# A minibinder against peptide deformylase

The target was peptide deformylase from a Chloroflexota bacterium, an enzyme that removes the formyl group from newly made proteins. The site comprised one face of a helix and the neighbouring strands and loops.

Target sequence: MQLIHYPDPRLLNVCPPVEGQLDLKERRALVASMFGVMSKHHGGVGLAAPQVGLNVRMFVWMQKGFGQAIWNPVLSCLSGCMESTEGCLSLPKVNVTIQRATSSIITGVGVNGKPLRLIGDQNTTRIWQHEIDHLDGKLIIDNMGLDDRNSNRDALRTLLKNTVA

Starting binder, 87 residues: MEEKIDKLTEVMMEEFKNNPKGAKEAILKAYKEIFGDENFDKEKAERDLKDLIERAQFLYNLVKPYGELEVARKHIKEMIEDFLKEQ

Structure prediction before any mutation:
Amino acid sequence: MQLIHYPDPRLLNVCPPVEGQLDLKERRALVASMFGVMSKHHGGVGLAAPQVGLNVRMFVWMQKGFGQAIWNPVLSCLSGCMESTEGCLSLPKVNVTIQRATSSIITGVGVNGKPLRLIGDQNTTRIWQHEIDHLDGKLIIDNMGLDDRNSNRDALRTLLKNTVA
Amino acid sequence: MEEKIDKLTEVMMEEFKNNPKGAKEAILKAYKEIFGDENFDKEKAERDLKDLIERAQFLYNLVKPYGELEVARKHIKEMIEDFLKEQ
């Protein structure tokens, strides 16, 4: 299992919901492997399945020192607004300033196959929005302003050069 | 070289399990015993190795509650392999 980088087309997939196709051991192994990929890189606090080339509607993140995972996530009760400067493991050396809600509720299915419902603070809500964007085929670079386009030009050019255009 | 990598991987897994607070120092000593230190800039190599150990311990702790420690072992071995390629 390896991290994939922009402009790999698998990052653009809208991931389908998972309907009970993975058993408990398979879910645990997937989560552990995704934590393995996340931990190889500095600053990794979340990772979505398309970032490892999997068309699966799930992501993992770190919350208060614990690893967490969720399948078929849905965000609701979004409120608040702040600017956040974010990076992405699939976009090395890229940083984009983006608007994020600061409070939310997430629902989905946990590793144990049971319903999961969590209330998100500012940092966690930011992570969840970032990872759900990945599941919807969206990247932080999709709606950059002019300043971010200029500051990220060289990094994006390098990433595009590493692939067959 | 594979035997040395497997030996260090096993030391790391044992230290994270049995000696989490002292693991970094024990693994640093074990690395020097297994691979020697004559061929590296000690200051840079020690810094990079400390960073590796910290990330490996972080992964061990994230994975432990899920019972998938063999998956952690495999990724820690890959971290060691990547570190050695950069030396």
């Amino acid at each position: 299992m390896q991290l994939i980088h922009y402009p790999d087309p698998r990052l653009l997939n809208v991931c389908p919901p998972v309907e009970g196709q993975l058993d408990l051991k398979e879910r645990r192994a997937l989560v552990a492997s995704m934590f393995g990929v996340m931990s190889k890189h500095h600053g990794g606090v979340g990772l979505a399945a398309p970032q490892v080339g999997l068309n699966v509607r799930m992501f993992v993140w770190m919350q208060k020192g614990f690893g967490q995972a969720i399948w078929n996530p849905v965000l609701s009760c979004l409120s608040g607004c702040m600017e956040s400067t974010e990076g992405c493991l699939s976009l090395p050396k890229v940083n984009v300033t983006i608007q994020r809600a600061t409070s939310s509720i997430i629902t989905g299915v946990g590793v144990n196959g049971k319903p999961l419902r969590l209330i998100g603070d500012q940092n966690t809500t930011r992570i969840w929005q970032h990872e759900i964007d990945h599941l919807d085929g969206k990247l932080i670079i999709d709606n950059m302003g002019l300043d971010d386009r200029n500051s990220n030009r060289d990094a994006l050019r390098t990433l595009l050069k590493n692939t067959v255009a | 070289m594979e035997e040395k990598i497997d030996k260090l991987t096993e030391v790391m897994m044992e230290e994270f399990k049995n000696n989490p607070k002292g693991a970094k120092e024990a693994i640093l000593k074990a690395y020097k015993e297994i691979f020697g230190d004559e061929n590296f800039d000690k200051e840079k190599a020690e810094r990079d190795l400390k960073d590796l150990i910290e990330r490996a311990q972080f992964l061990y702790n994230l994975v432990k509650p899920y019972g998938e420690l063999e998956v952690a072992r495999k990724h820690i071995k890959e971290m060691i392999e990547d570190f050695l390629k950069e030396q």

All structures and binding effects described here were model predictions, and experiments might show otherwise. Each round altered the parent sequence, meaning the best design up to that point, and was judged against it.

## Helices 3 and 4 and their connecting loop

Round 1 made the substitutions Leu59→Val/Tyr66→Phe. Leu59, in binder helix 3, had rested on target Phe35, Gly36 and Ser39. Tyr66, in the following loop, had touched target Arg28, Val31, Phe35 and Val111 and hydrogen-bonded to the Gly67 backbone. The variant was a far poorer predicted binder. It could not be placed reliably on the target, and neither substitution could be blamed individually.

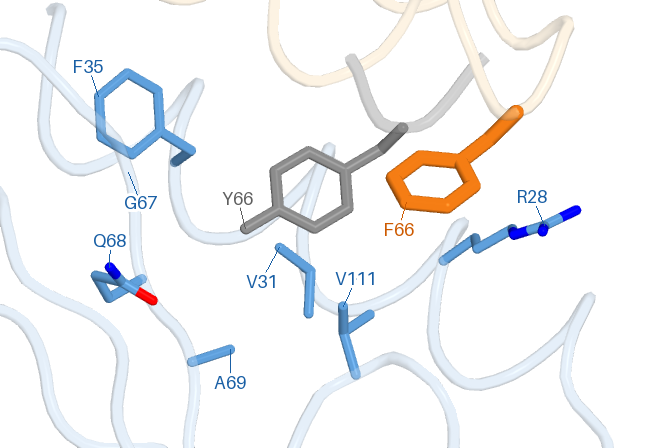
Tyr66→Phe, with the old side chain gray, the new one orange and target residues, including Val31, Phe35 and Gly67, blue. Only one of the repeated predictions is pictured each time, with dashes for its possible hydrogen bonds; the text follows the consensus of the predictions, so the two can differ.

Round 2 tried Val71→Phe in helix 4, where valine had met target Ala32 and Ser33. This was predicted to bind far more weakly. No dependable binding arrangement emerged, perhaps because the ring was too bulky to fit between the helices.

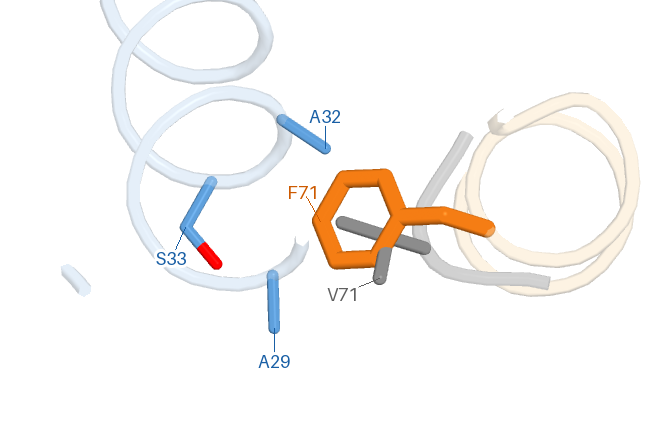
Val71→Phe beside target Ala29, Ala32 and Ser33.

Round 3 introduced Phe58→Met in helix 3, replacing a ring that lay against target Met62. It greatly outperformed the parent sequence in silico and was carried forward. Methionine kept that contact, binder Leu62 also reached target Met62, and binder Arg55 gained a hydrogen bond to the target's Ser39 backbone, although binder Val63 left Phe35. The flexible side chain may have let helix 3 settle more comfortably.

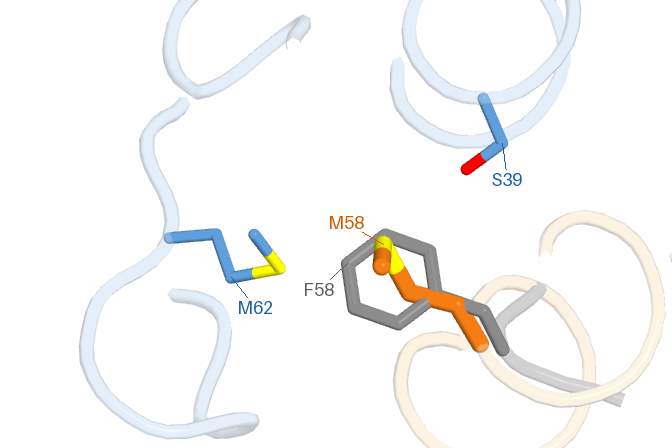
Phe58→Met beside target Ser39 and Met62.

Round 4 tested Glu68→Gln in helix 4, where glutamate had touched target Arg28, Ala29 and Ala32. The result was a poorer predicted binder. Glutamine kept those neighbours; elsewhere, binder Met58 and Val63 picked up target Ser39 and Phe35, respectively, while binder Val71 lost Ser33. Removing a negative charge near Arg28 may have been costly in this arrangement.

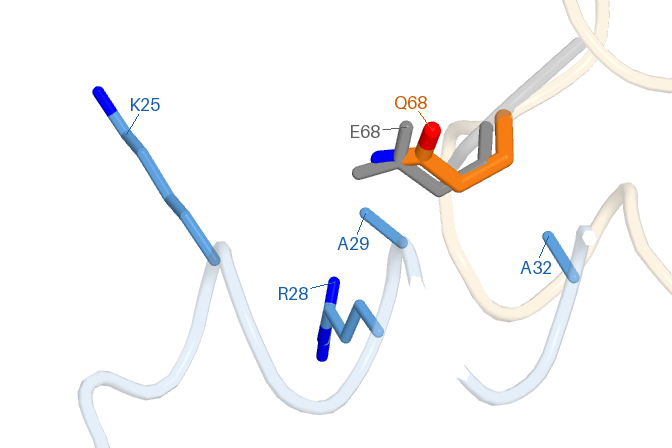
Glu68→Gln beside target Lys25, Arg28, Ala29 and Ala32.

Round 5 made Tyr66→Phe alone, removing the hydroxyl that could bond to target Gly67. It was predicted to bind more weakly. The ring still met target Arg28, Val31, Phe35 and Val111, so the likely cost was a hydrogen bond lost without compensation.

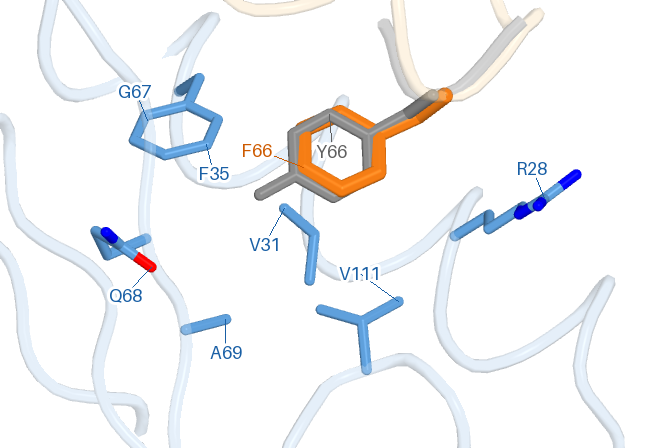
Tyr66→Phe among target Arg28, Val31, Phe35, Gly67 and Val111.

## The end of helix 3, between the target's helix and strands

Round 6 brought Leu62→Gly, where leucine had contacted target Phe35, Met62 and Phe66. The variant underperformed in silico. Glycine only grazed the target, though binder Asn61 formed a backbone-to-backbone hydrogen bond with target Gly67 and binder Met58 reached Met38 and Ser39. These gains apparently did not offset the missing leucine and other losses: binder Tyr66 left Phe35, Leu59 left Gly36, and Arg55 lost a hydrogen bond to the target's Lys40 backbone.

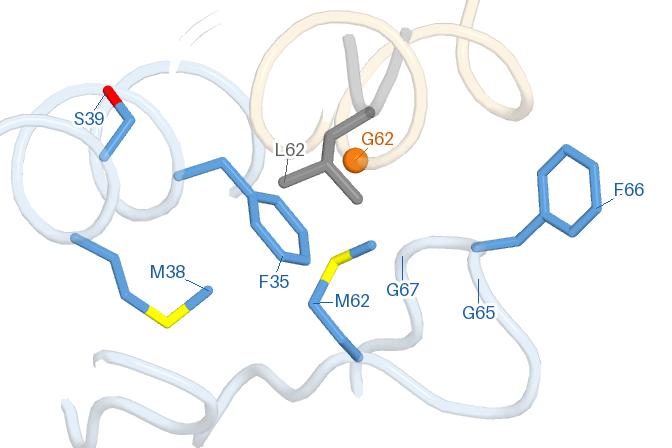
Leu62→Gly among target Phe35, Met62, Phe66 and Gly67.

Round 7 tried Asn61→His, at a position with no lasting target contact in the parent sequence. It was a poorer predicted binder. Histidine found no steady partner either, leaving the result unexplained by contacts.

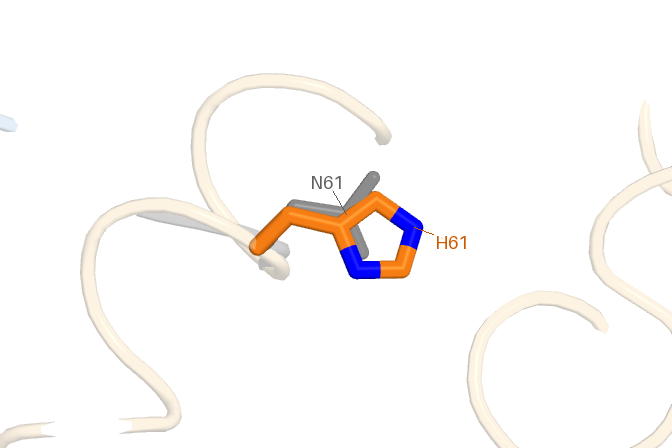
Asn61→His, with no target residue near enough to draw.

Round 8 made Pro65→Ser in the loop, where proline likewise had no persistent contact. This was predicted to bind far more weakly. Serine gained none, and binder Val71 lost target Ser33. Proline's rigidity may have supported the loop's shape, but contacts alone did not explain so large a drop.

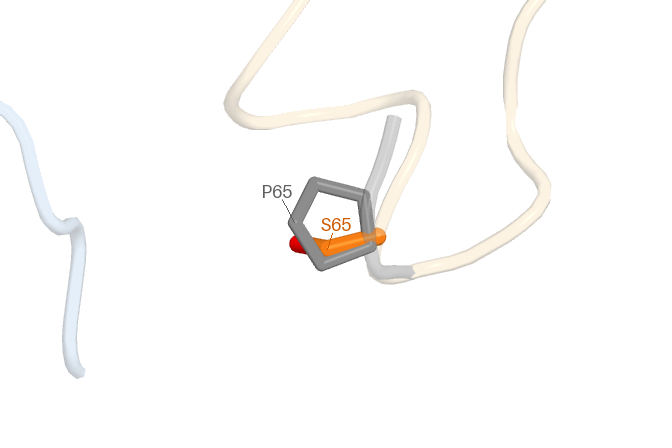
Pro65→Ser, with no target residue within drawing range.

Round 9 placed Leu59→Glu where leucine had covered target Phe35, Gly36 and Ser39. It underperformed severely in silico. Glutamate retained only Gly36. Binder Met58 reached target Ser39, but the binder lost Arg55's hydrogen bond to Ser39, Val71's contact with Ser33 and Glu78's salt bridge to Lys40. A charged group was probably ill suited to this largely nonpolar patch.

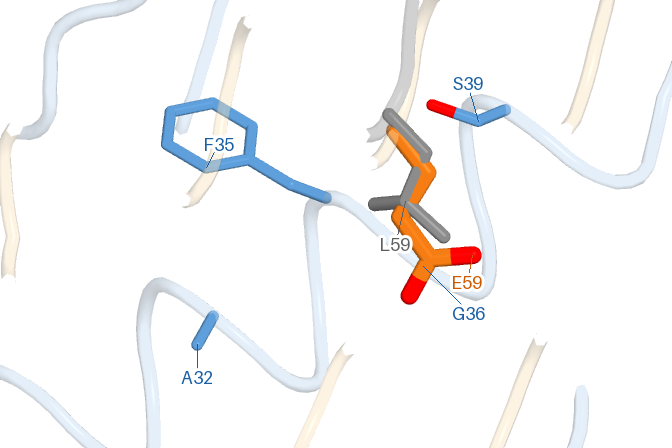
Leu59→Glu facing target Ala32, Phe35, Gly36 and Ser39.

Round 10 tested Leu62→Arg, replacing the leucine set against target Phe35, Met62 and Phe66. The variant was a far poorer predicted binder, with no reliable placement. These hydrophobic neighbours probably could not accommodate a long, charged side chain.

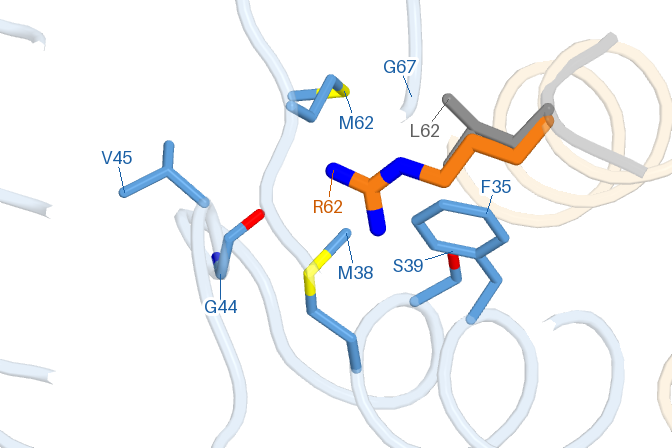
Leu62→Arg laid onto the earlier design's pose, near target Phe35, Met38, Val45 and Met62.

Round 11 combined Leu62→Gly/Tyr66→Phe. Both old side chains had touched target Phe35, with leucine also against Met62 and tyrosine bonded to Gly67. The pair was predicted to bind more tightly and joined Met58 in the parent sequence.

Binder Phe66 kept target Val31 and Val111 but exchanged Arg28 and Phe35 for the strand residues Gly67, Gln68 and Ala69. Gly62 made little contact, while binder Asn61 touched target Phe66 and bonded backbone to backbone with Gly67. Binder Met58 gained Met38, and links to target Ala29, Gly36 and Lys40 from binder Glu68, Leu59 and Arg55 were lost. Each substitution had underperformed alone, so the benefit depended on their combination. Plausibly, glycine let the backbone approach the strand, and a ring without the hydroxyl suited that shifted position.

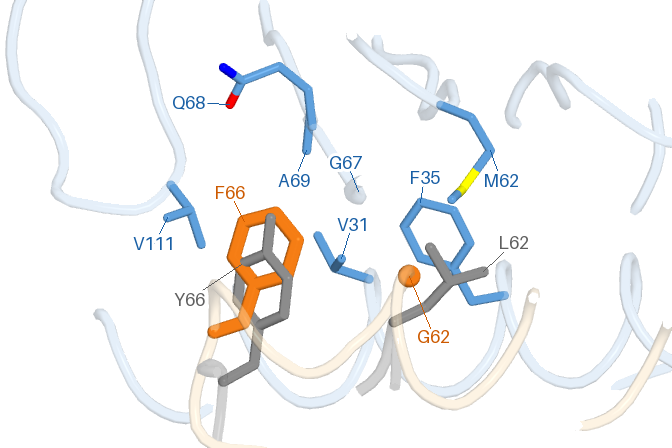
Leu62→Gly/Tyr66→Phe among target Val31, Phe35, Met62, Gly67, Gln68, Ala69 and Val111.

## Along the target helix and its histidine loop

Round 12 applied Glu68→Gln to this parent sequence, whose glutamate touched target Arg28 and Ala32. It was a better predicted binder and was kept. Glutamine had the same partners, so contacts did not explain the reversal from round 4. The rearranged loop nearby may have changed the value of a charge here.

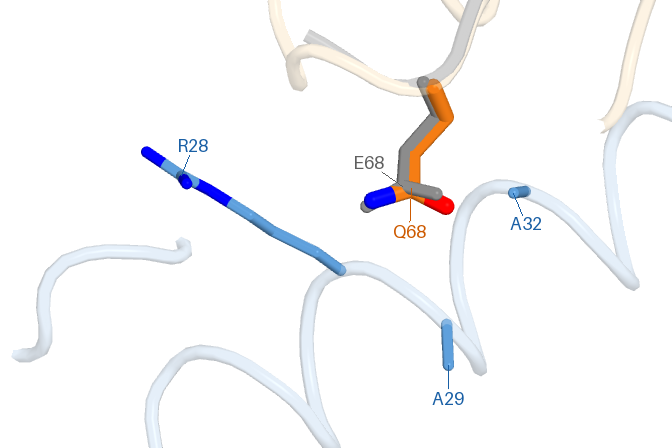
Glu68→Gln beside target Arg28, Ala29 and Ala32.

Round 13 made Arg55→Asn/Gly62→Leu. Arginine had lain against target Ser39, His41 and His42 and bonded to the Ser39 backbone, while glycine had brushed Phe35, Met62 and Gly67. The variant was predicted to bind far more weakly and yielded no trustworthy complex. Lost reach at binder position 55, crowding at 62, or both could have been responsible.

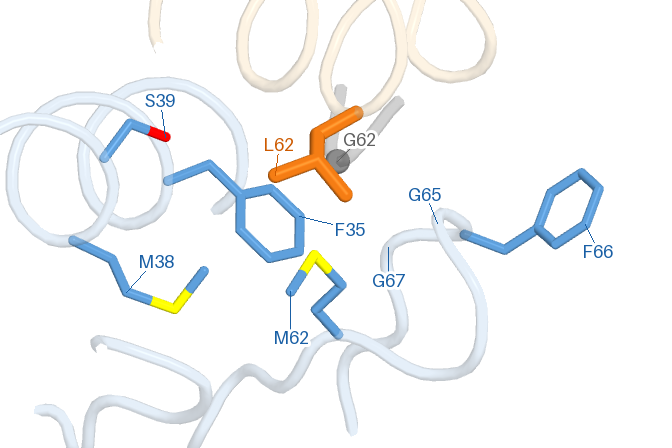
Gly62→Leu among target Phe35, Met38, Met62 and Gly67.

Round 14 tried Glu54→Thr in helix 3, where glutamate had only skimmed target His42. Predicted binding was essentially unchanged, and the parent sequence stayed. Threonine made no sustained contact, consistent with a peripheral position.

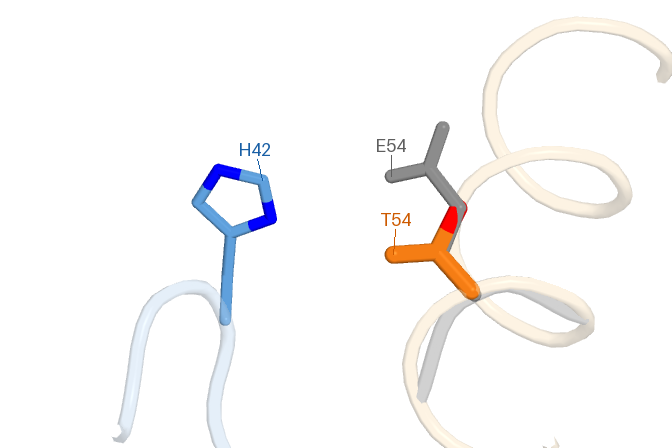
Glu54→Thr near target His42.

Round 15 tested Leu59→Ser, where leucine had rested on target Phe35 and Ser39. It greatly underperformed in silico. Serine scarcely reached Ser39 and lost Phe35, suggesting, as glutamate had, that this position needed nonpolar bulk.

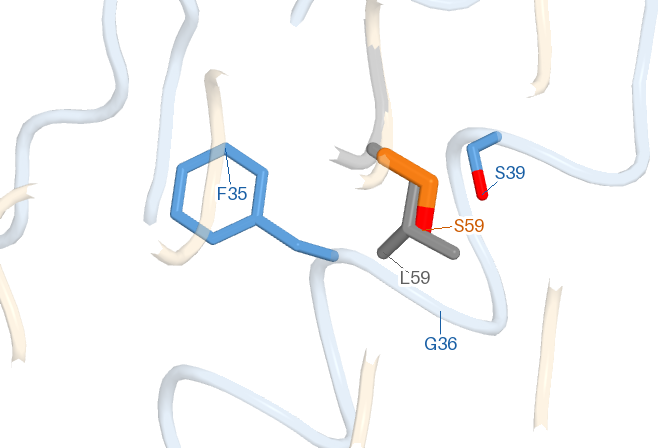
Leu59→Ser facing target Phe35, Gly36 and Ser39.

## The whole interface

The best design came from round 12 and carried Phe58→Met/Leu62→Gly/Tyr66→Phe/Glu68→Gln. It was a far better predicted binder than the starting design, with a confidently modelled interface.

Final binder: MEEKIDKLTEVMMEEFKNNPKGAKEAILKAYKEIFGDENFDKEKAERDLKDLIERAQMLYNGVKPFGQLEVARKHIKEMIEDFLKEQ

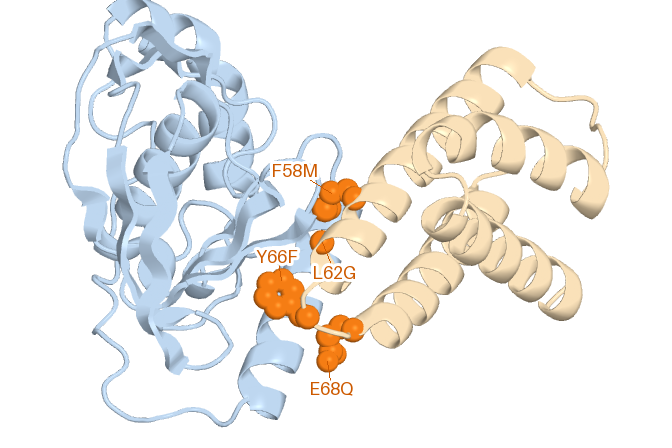
The final complex, with the target pale blue, the binder pale orange and side chains that differ from the start as orange spheres.

At the centre of the interface, the predictions favored flexible methionine at binder position 58, against target Met38, Ser39 and Met62, and leucine at 59, against Phe35. Toward the target strand, they favored glycine at 62 and phenylalanine at 66, but only together, and glutamine at 68 only once that pair was present. Binder Asn61 and Pro65 were preferred to their tested replacements, and both ultimately touched target Phe66. Binder Asp51 and Arg55 engaged the region around target His42, while Val63, Val71, His75 and Met79 lined the target helix, though of these only Val71 was varied alone.

The predictions disfavored glutamate or serine at binder position 59, arginine at 62, serine in place of Pro65 and a bulky ring at 71. They also supported retesting rejected substitutions when neighbouring residues had changed.